Interviewer: The target is the bacterial large ribosomal subunit protein uL14: MLQLRSIVDVADNSGAKKVGIFKVLGGSRKRYARIGDIVVASVKSAVPRNVKGVKKKDVVKAVVVRQRQPFRRKDGSYVRFDDNAVVLLEGTEPKGGRIFGPIPREIKEKGFNTIASLANELV

The starting binder is a nanobody of 117 residues: QWQLVESGGGLVQAGGSLRLSCTASGFTVSDYLMGWYRQTAGNEREWVAFIFNSGDTTYADSVKGRFTISRDNAKNTVYLQMNSLKPEDTAVYYCAAWDAPLFRESWGQGTPVTVSS

A model of the two together, with the target as the first chain:
């Protein structure tokens, strides 16, 4: 689970490199974000001269696609990742055109089909 | 000091429309996340809509297609256009602003909306 105020990686080529999470959508009392949750975040660093115009301090919508803390699947197995990461959204679609690193199949199950299709490794 | 003042609430019949306004002072609305929440008695505030500093918008499922958030930067004002109103939309509507890098939020006083059947 990702805590509010956490700085996390961006797993796409949107131009943002790191973002700070400050709201979790979908509940009035959510203080933690997990895989598949939609968050609102501020851009903490960005690639200079990126084509999407993403800059530091921008406020963006994103979906959590990796977490370091293990989560349990229905079959009793546990999955964890080496980082905490999000993919930036524009509307319901990824803002970037490329996804970096592995994406858990739970992202596809939650209806993020474009993100799942752009992932090189769906685990 | 950040201040938000809502207006435009009132009594309206089901199927009707209202436009809520939120005038800001102490900051520029286009620089920050702005949004609308609503609250019924005995319940927590429910998210309705956000408008991002980029101009991108997002809505709660219960209001998609009926409500539109917008802003007029010259008037430093954010609007909520509410169409096809239902009795379930009856609530006190609050405007809010977030300075996300500093994790700071400001709220207006609220404007009541009553939708009669």

Where do they meet?

Designer: On target strands carrying F22, K23, V40 and V59 to K61, and on nearby loops. With each chain numbered sequentially, the binder's L33, W98, A100 and F103 gather around target F22, while its F50 and F52 share target V40. Structures and outcomes alike come from computation, so every statement about binding is a prediction, not a measurement.

Interviewer: Each variant is compared with the reference, the best design so far. What does D56->H do in CDR2?

Designer: It is predicted to weaken binding. The aspartate only grazes target E90 and G91, and the variant cannot be placed reliably, so the contacts offer no explanation.

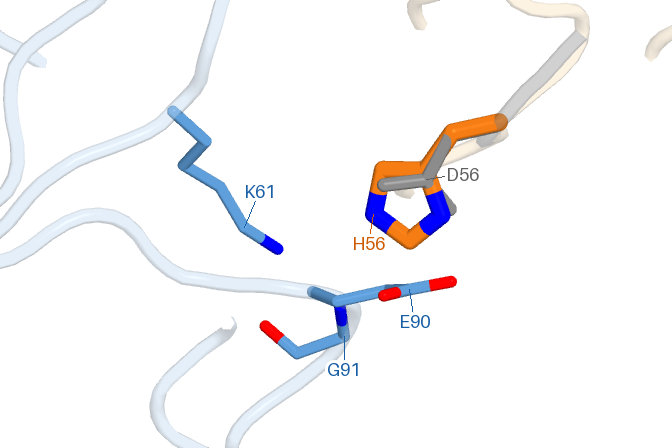
D56->H is overlaid on the reference pose, with the old side chain gray, the new one orange and target K61, E90 and G91 blue. Each close-up shows one of several predicted models, with close polar atoms joined by dashes; some don't hold up in repeat predictions, and the text doesn't count them.

Interviewer: And T58->E, also in CDR2?

Designer: Predicted affinity is lower. Threonine hydrogen-bonds to target K61. Glutamate might seem a natural partner for lysine, but there is no dependable pose to show what it does.

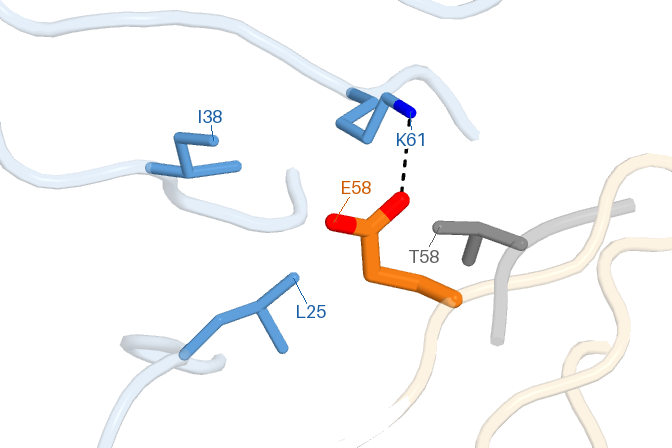
T58->E is shown with target L25, I38 and K61.

Interviewer: What about W98->H + F103->M in CDR3?

Designer: A large predicted gain, and this becomes the reference. Histidine keeps target F22 but gives up K23, while methionine retains the contacts with target R5 and F22. Elsewhere, binder W47 reaches target K23, A100 meets target V59, and D56 forms a salt bridge with target K61. Smaller side chains may let the binder settle better, though neither replacement can be credited alone.

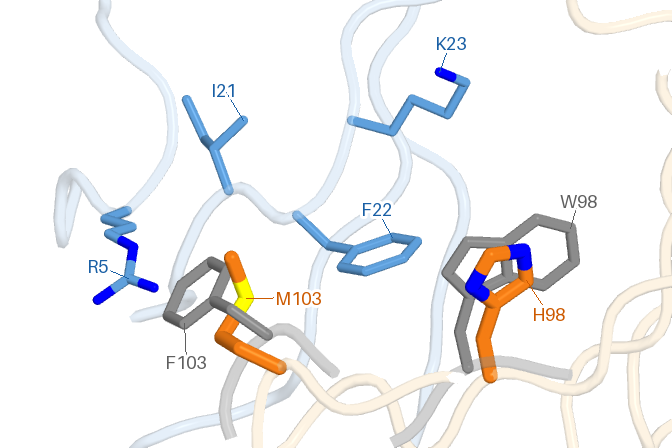
W98->H + F103->M is shown with target R5, I21, F22 and K23.

Interviewer: How does D56->I + T57->S fare in CDR2?

Designer: It is predicted to bind worse. In the reference, D56 pairs with target K61 and hydrogen-bonds to the backbone of target G91, while T57 only brushes that lysine. Neither new residue holds a contact, and binder F52 loses target K61. Removing the aspartate's polar links is a plausible cause.

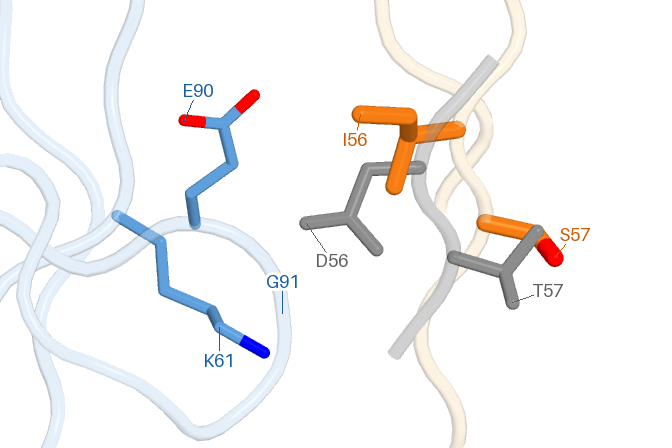
D56->I + T57->S appears with target K61, E90 and G91.

Interviewer: And D56->Y + A100->F, spanning CDR2 and CDR3?

Designer: A large predicted loss, with no trustworthy pose. Rings replace both the aspartate and a small alanine lying against target F22 and V59. Lost charge, crowding or both could be responsible.

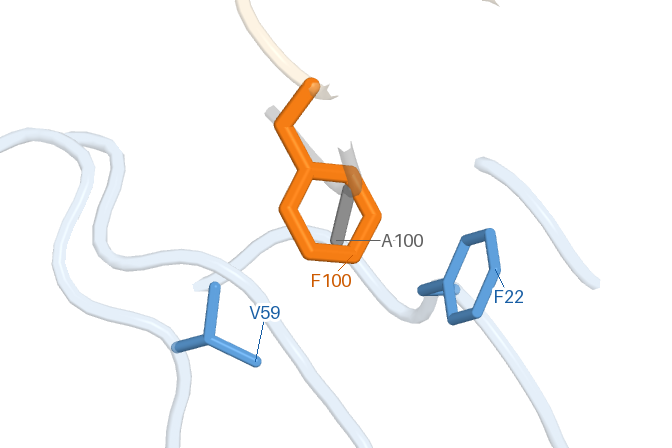
A100->F is overlaid on the reference pose beside target F22 and V59.

Interviewer: What happens with H98->W + A100->L in CDR3?

Designer: Predicted affinity is much lower. Both positions keep their target partners, F22 for 98 and F22 and V59 for 100, but binder P101 loses target S42 and M103 loses target F22. The combined bulk may displace the rest of the loop.

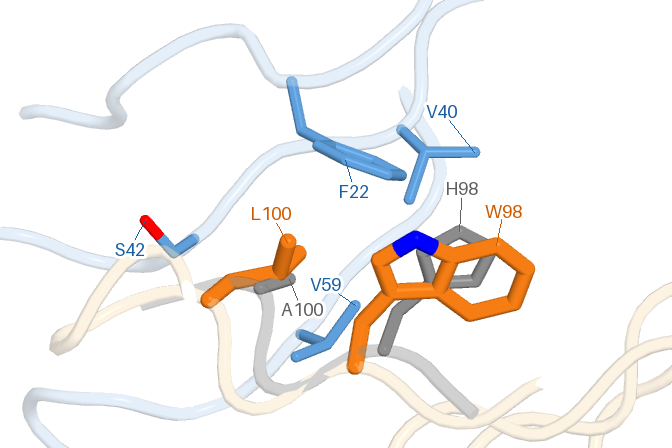
H98->W + A100->L is drawn with target F22, V40, S42 and V59.

Interviewer: And A100->V?

Designer: It is predicted to improve binding and is carried forward as the reference. Like alanine, valine touches target F22 and V59, although binder P101 loses target S42. A compact, branched side chain probably fills this hydrophobic patch more fully.

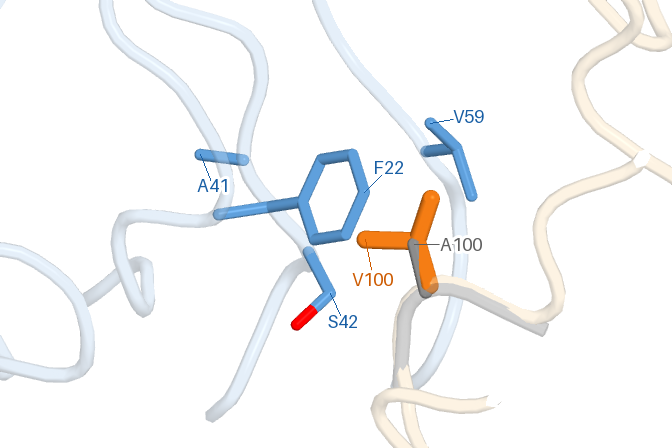
A100->V is shown with target F22, A41, S42 and V59.

Interviewer: What does V100->Y do?

Designer: It is predicted to bind far worse. Tyrosine keeps target F22 but loses V59, and binder H98 comes off target F22. Binder T57 gains a backbone hydrogen bond to target K61, yet the ring seems too large for the space valine occupies.

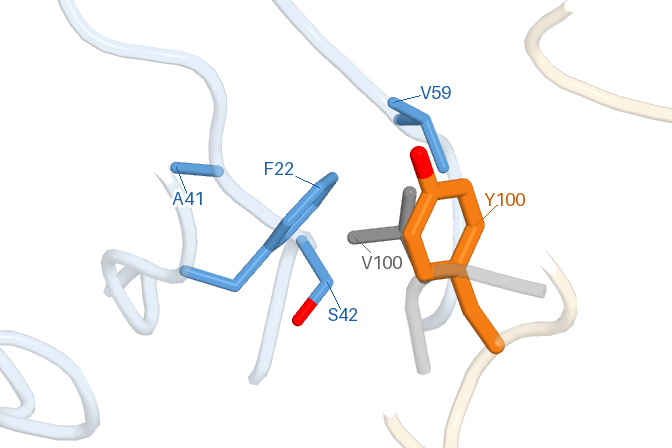
V100->Y is shown with target F22, A41, S42 and V59.

Interviewer: Back in CDR2, what about D56->S + T58->W?

Designer: The pair is predicted to impair binding severely. Tryptophan adds target L25 and I38 to threonine's contact with K61, but serine keeps neither of the aspartate's links. The extra packing apparently cannot make up for them, though tryptophan may carry its own cost.

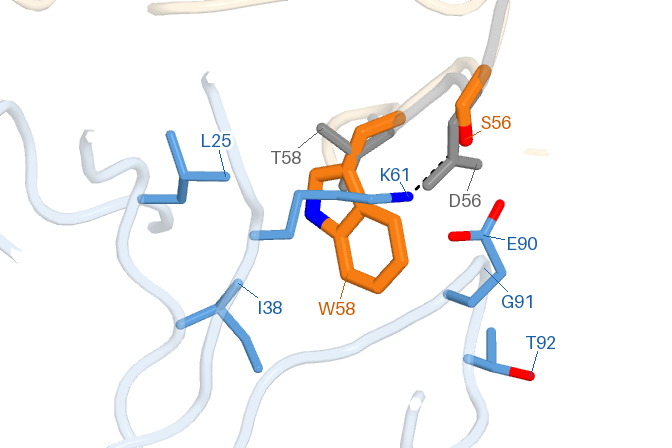
D56->S + T58->W appears with target L25, I38, K61 and G91.

Interviewer: And F52->W in the same loop?

Designer: A predicted loss. Both rings cover target V40, V59, V60 and K61, and binder V100 and P101 gain target V40 and S42, respectively. However, binder D56 loses both polar links and W47 loses target K23, suggesting that the larger ring disturbs its neighbours.

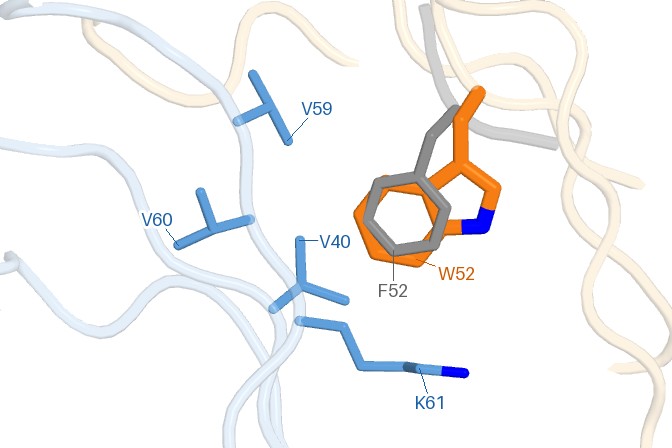
F52->W is drawn with target V40, V59, V60 and K61.

Interviewer: How about F52->Y?

Designer: Predicted affinity is far lower. Tyrosine holds target V40 and V59 but loses V60 and K61, and the salt bridge from binder D56 disappears. The added hydroxyl may be hard to accommodate on this closely packed surface.

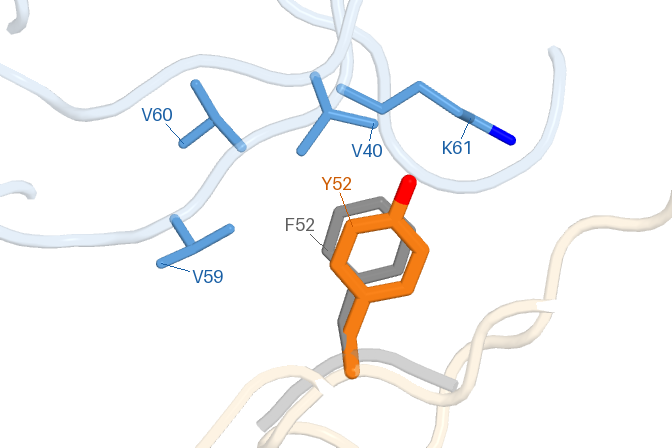
F52->Y is drawn with target V40, V59, V60 and K61.

Interviewer: What does L33->K do in CDR1?

Designer: It is predicted to weaken binding greatly. Leucine rests against target F22, while the lysine variant has no reliable placement. Burying a charge in that hydrophobic cluster is probably costly.

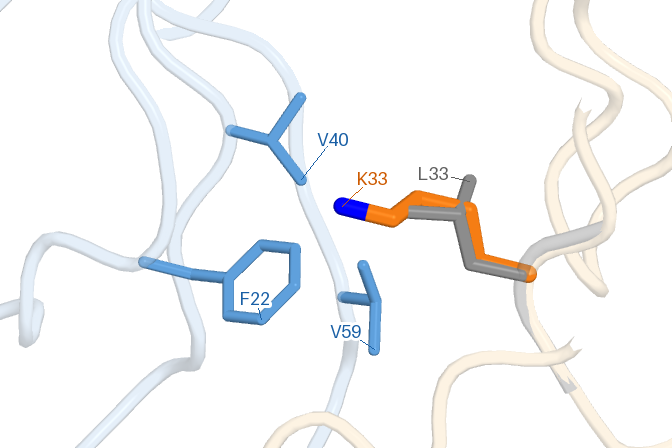
L33->K is overlaid on the reference pose near target F22, V40 and V59.

Interviewer: And V100->D in CDR3?

Designer: A large predicted loss. Aspartate still touches target F22, and even makes a hydrogen bond to target S42 and a salt bridge with target K44. But it leaves target V59, while binder H98 loses target F22 and P101 loses target K57. The new polar bonds seem not to repay the lost packing.

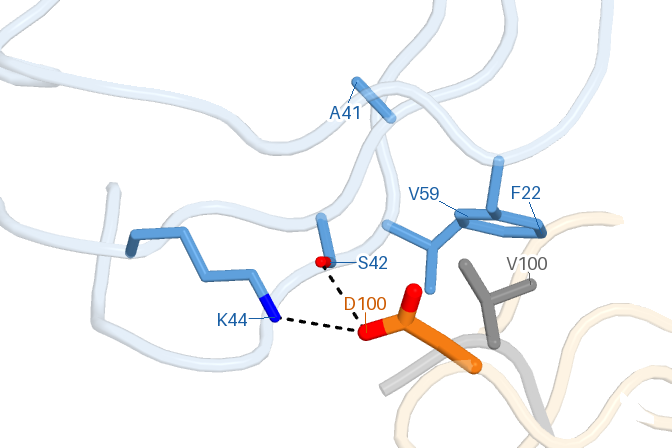
V100->D is shown with target F22, S42, K44 and V59.

Interviewer: What about F50->S + T58->Q in CDR2?

Designer: This variant is predicted to bind worse. Phenylalanine spans target K23, L25 and V40, whereas serine just skims L25. Glutamine keeps target K61, adding a hydrogen bond to it and contacts with target L25 and I38. Binder L33 gains target V40, T57 gains a backbone hydrogen bond to target K61, and W47 trades target K23 for G26. Losing the ring may outweigh all these additions.

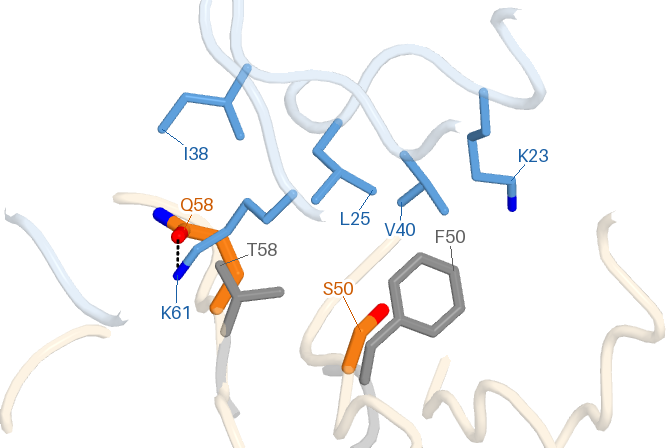
F50->S + T58->Q appears with target K23, L25, I38, V40 and K61.

Interviewer: And F50->M?

Designer: It is predicted to impair binding. Methionine keeps target K23 and L25 but misses V40, so a flexible chain seems to cover this patch less well than a broad ring.

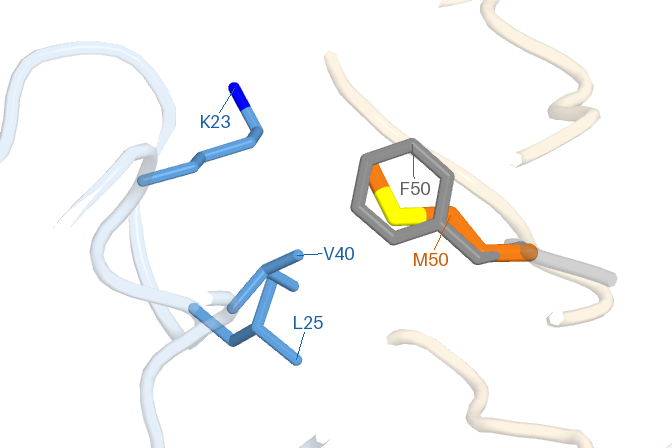
F50->M is shown with target K23, L25 and V40.

Interviewer: What does D56->Y do by itself?

Designer: Predicted affinity is much lower. Tyrosine hydrogen-bonds to target K61 and leans on G91, but the salt bridge and backbone hydrogen bond are gone, and binder F52 loses target K61. This points to a preference for a short, charged side chain.

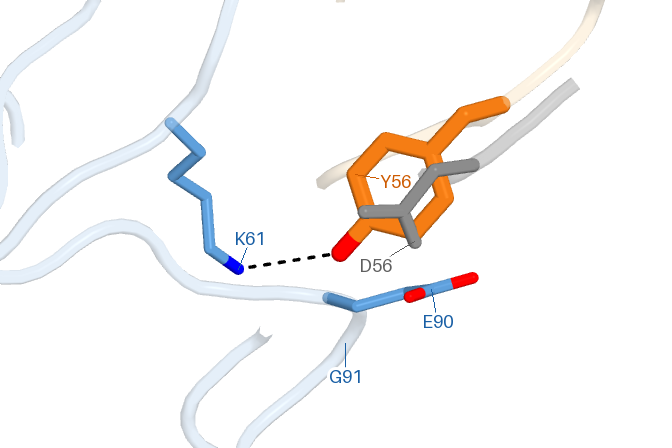
D56->Y is shown with target K61, E90 and G91.

Interviewer: And F52->V + D56->Y?

Designer: It is predicted to bind far worse, and its pose is uncertain. Both the ring and the aspartate that meet target K61 are removed. Since the tyrosine alone brings a large predicted loss, valine's share is unclear.

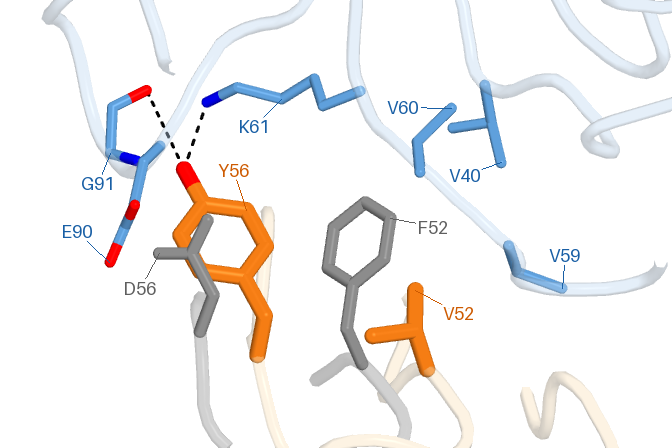
F52->V + D56->Y appears with target V40, V59, V60, K61 and G91.

Interviewer: How does F52->I fare?

Designer: It is predicted to weaken binding sharply. Isoleucine retains target V59 and V60 but loses V40 and K61, although binder F50 gains target F22. Hydrophobicity without the ring's reach appears insufficient.

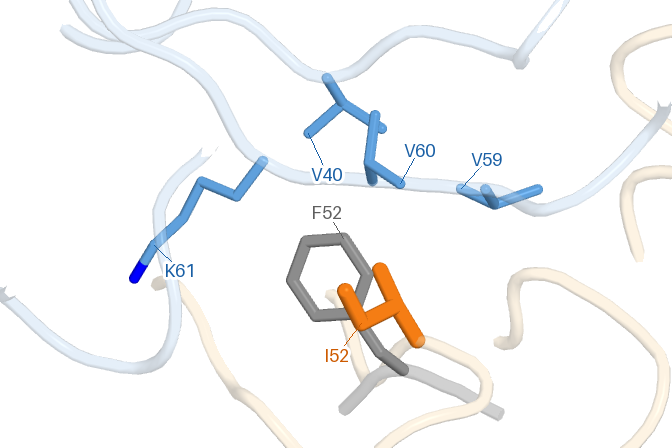
F52->I is drawn with target V40, V59, V60 and K61.

Interviewer: Which design ranks highest overall?

Designer: The one carrying W98->H + A100->V + F103->M. It is predicted to bind far better than the start, with moderate confidence in the modelled interface. Its sequence is: QWQLVESGGGLVQAGGSLRLSCTASGFTVSDYLMGWYRQTAGNEREWVAFIFNSGDTTYADSVKGRFTISRDNAKNTVYLQMNSLKPEDTAVYYCAAHDVPLMRESWGQGTPVTVSS

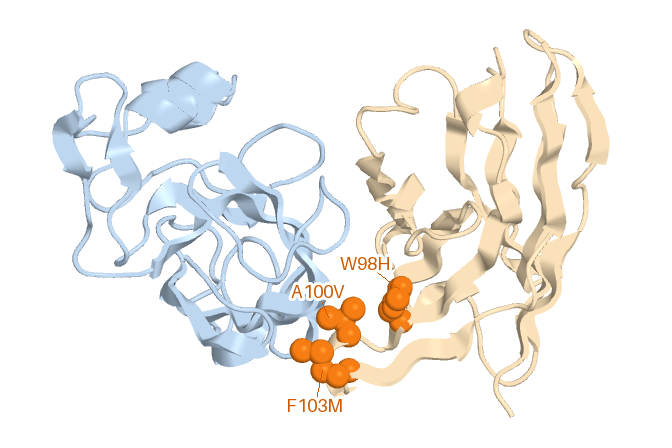
The whole complex shows the target in pale blue and the binder in pale orange, with the side chains from W98->H + A100->V + F103->M as orange spheres.

Interviewer: So what does this target want from a binder?

Designer: The predictions favor close, mostly hydrophobic packing around target F22: leucine at binder position 33, compact valine at 100, and histidine at 98 together with methionine at 103. Across the target patch from K23 and L25 through V40 to K61, they favor phenylalanine at binder positions 50 and 52. Aspartate at binder position 56 links target K61 and the G91 backbone, with threonine at 58 alongside.

They disfavor charge at binder positions 33 and 100, large rings at 100, and giving up the aspartate or either phenylalanine, even for a similar ring at 52. Avoid adding contacts at the expense of this packing or of the salt bridge to target K61.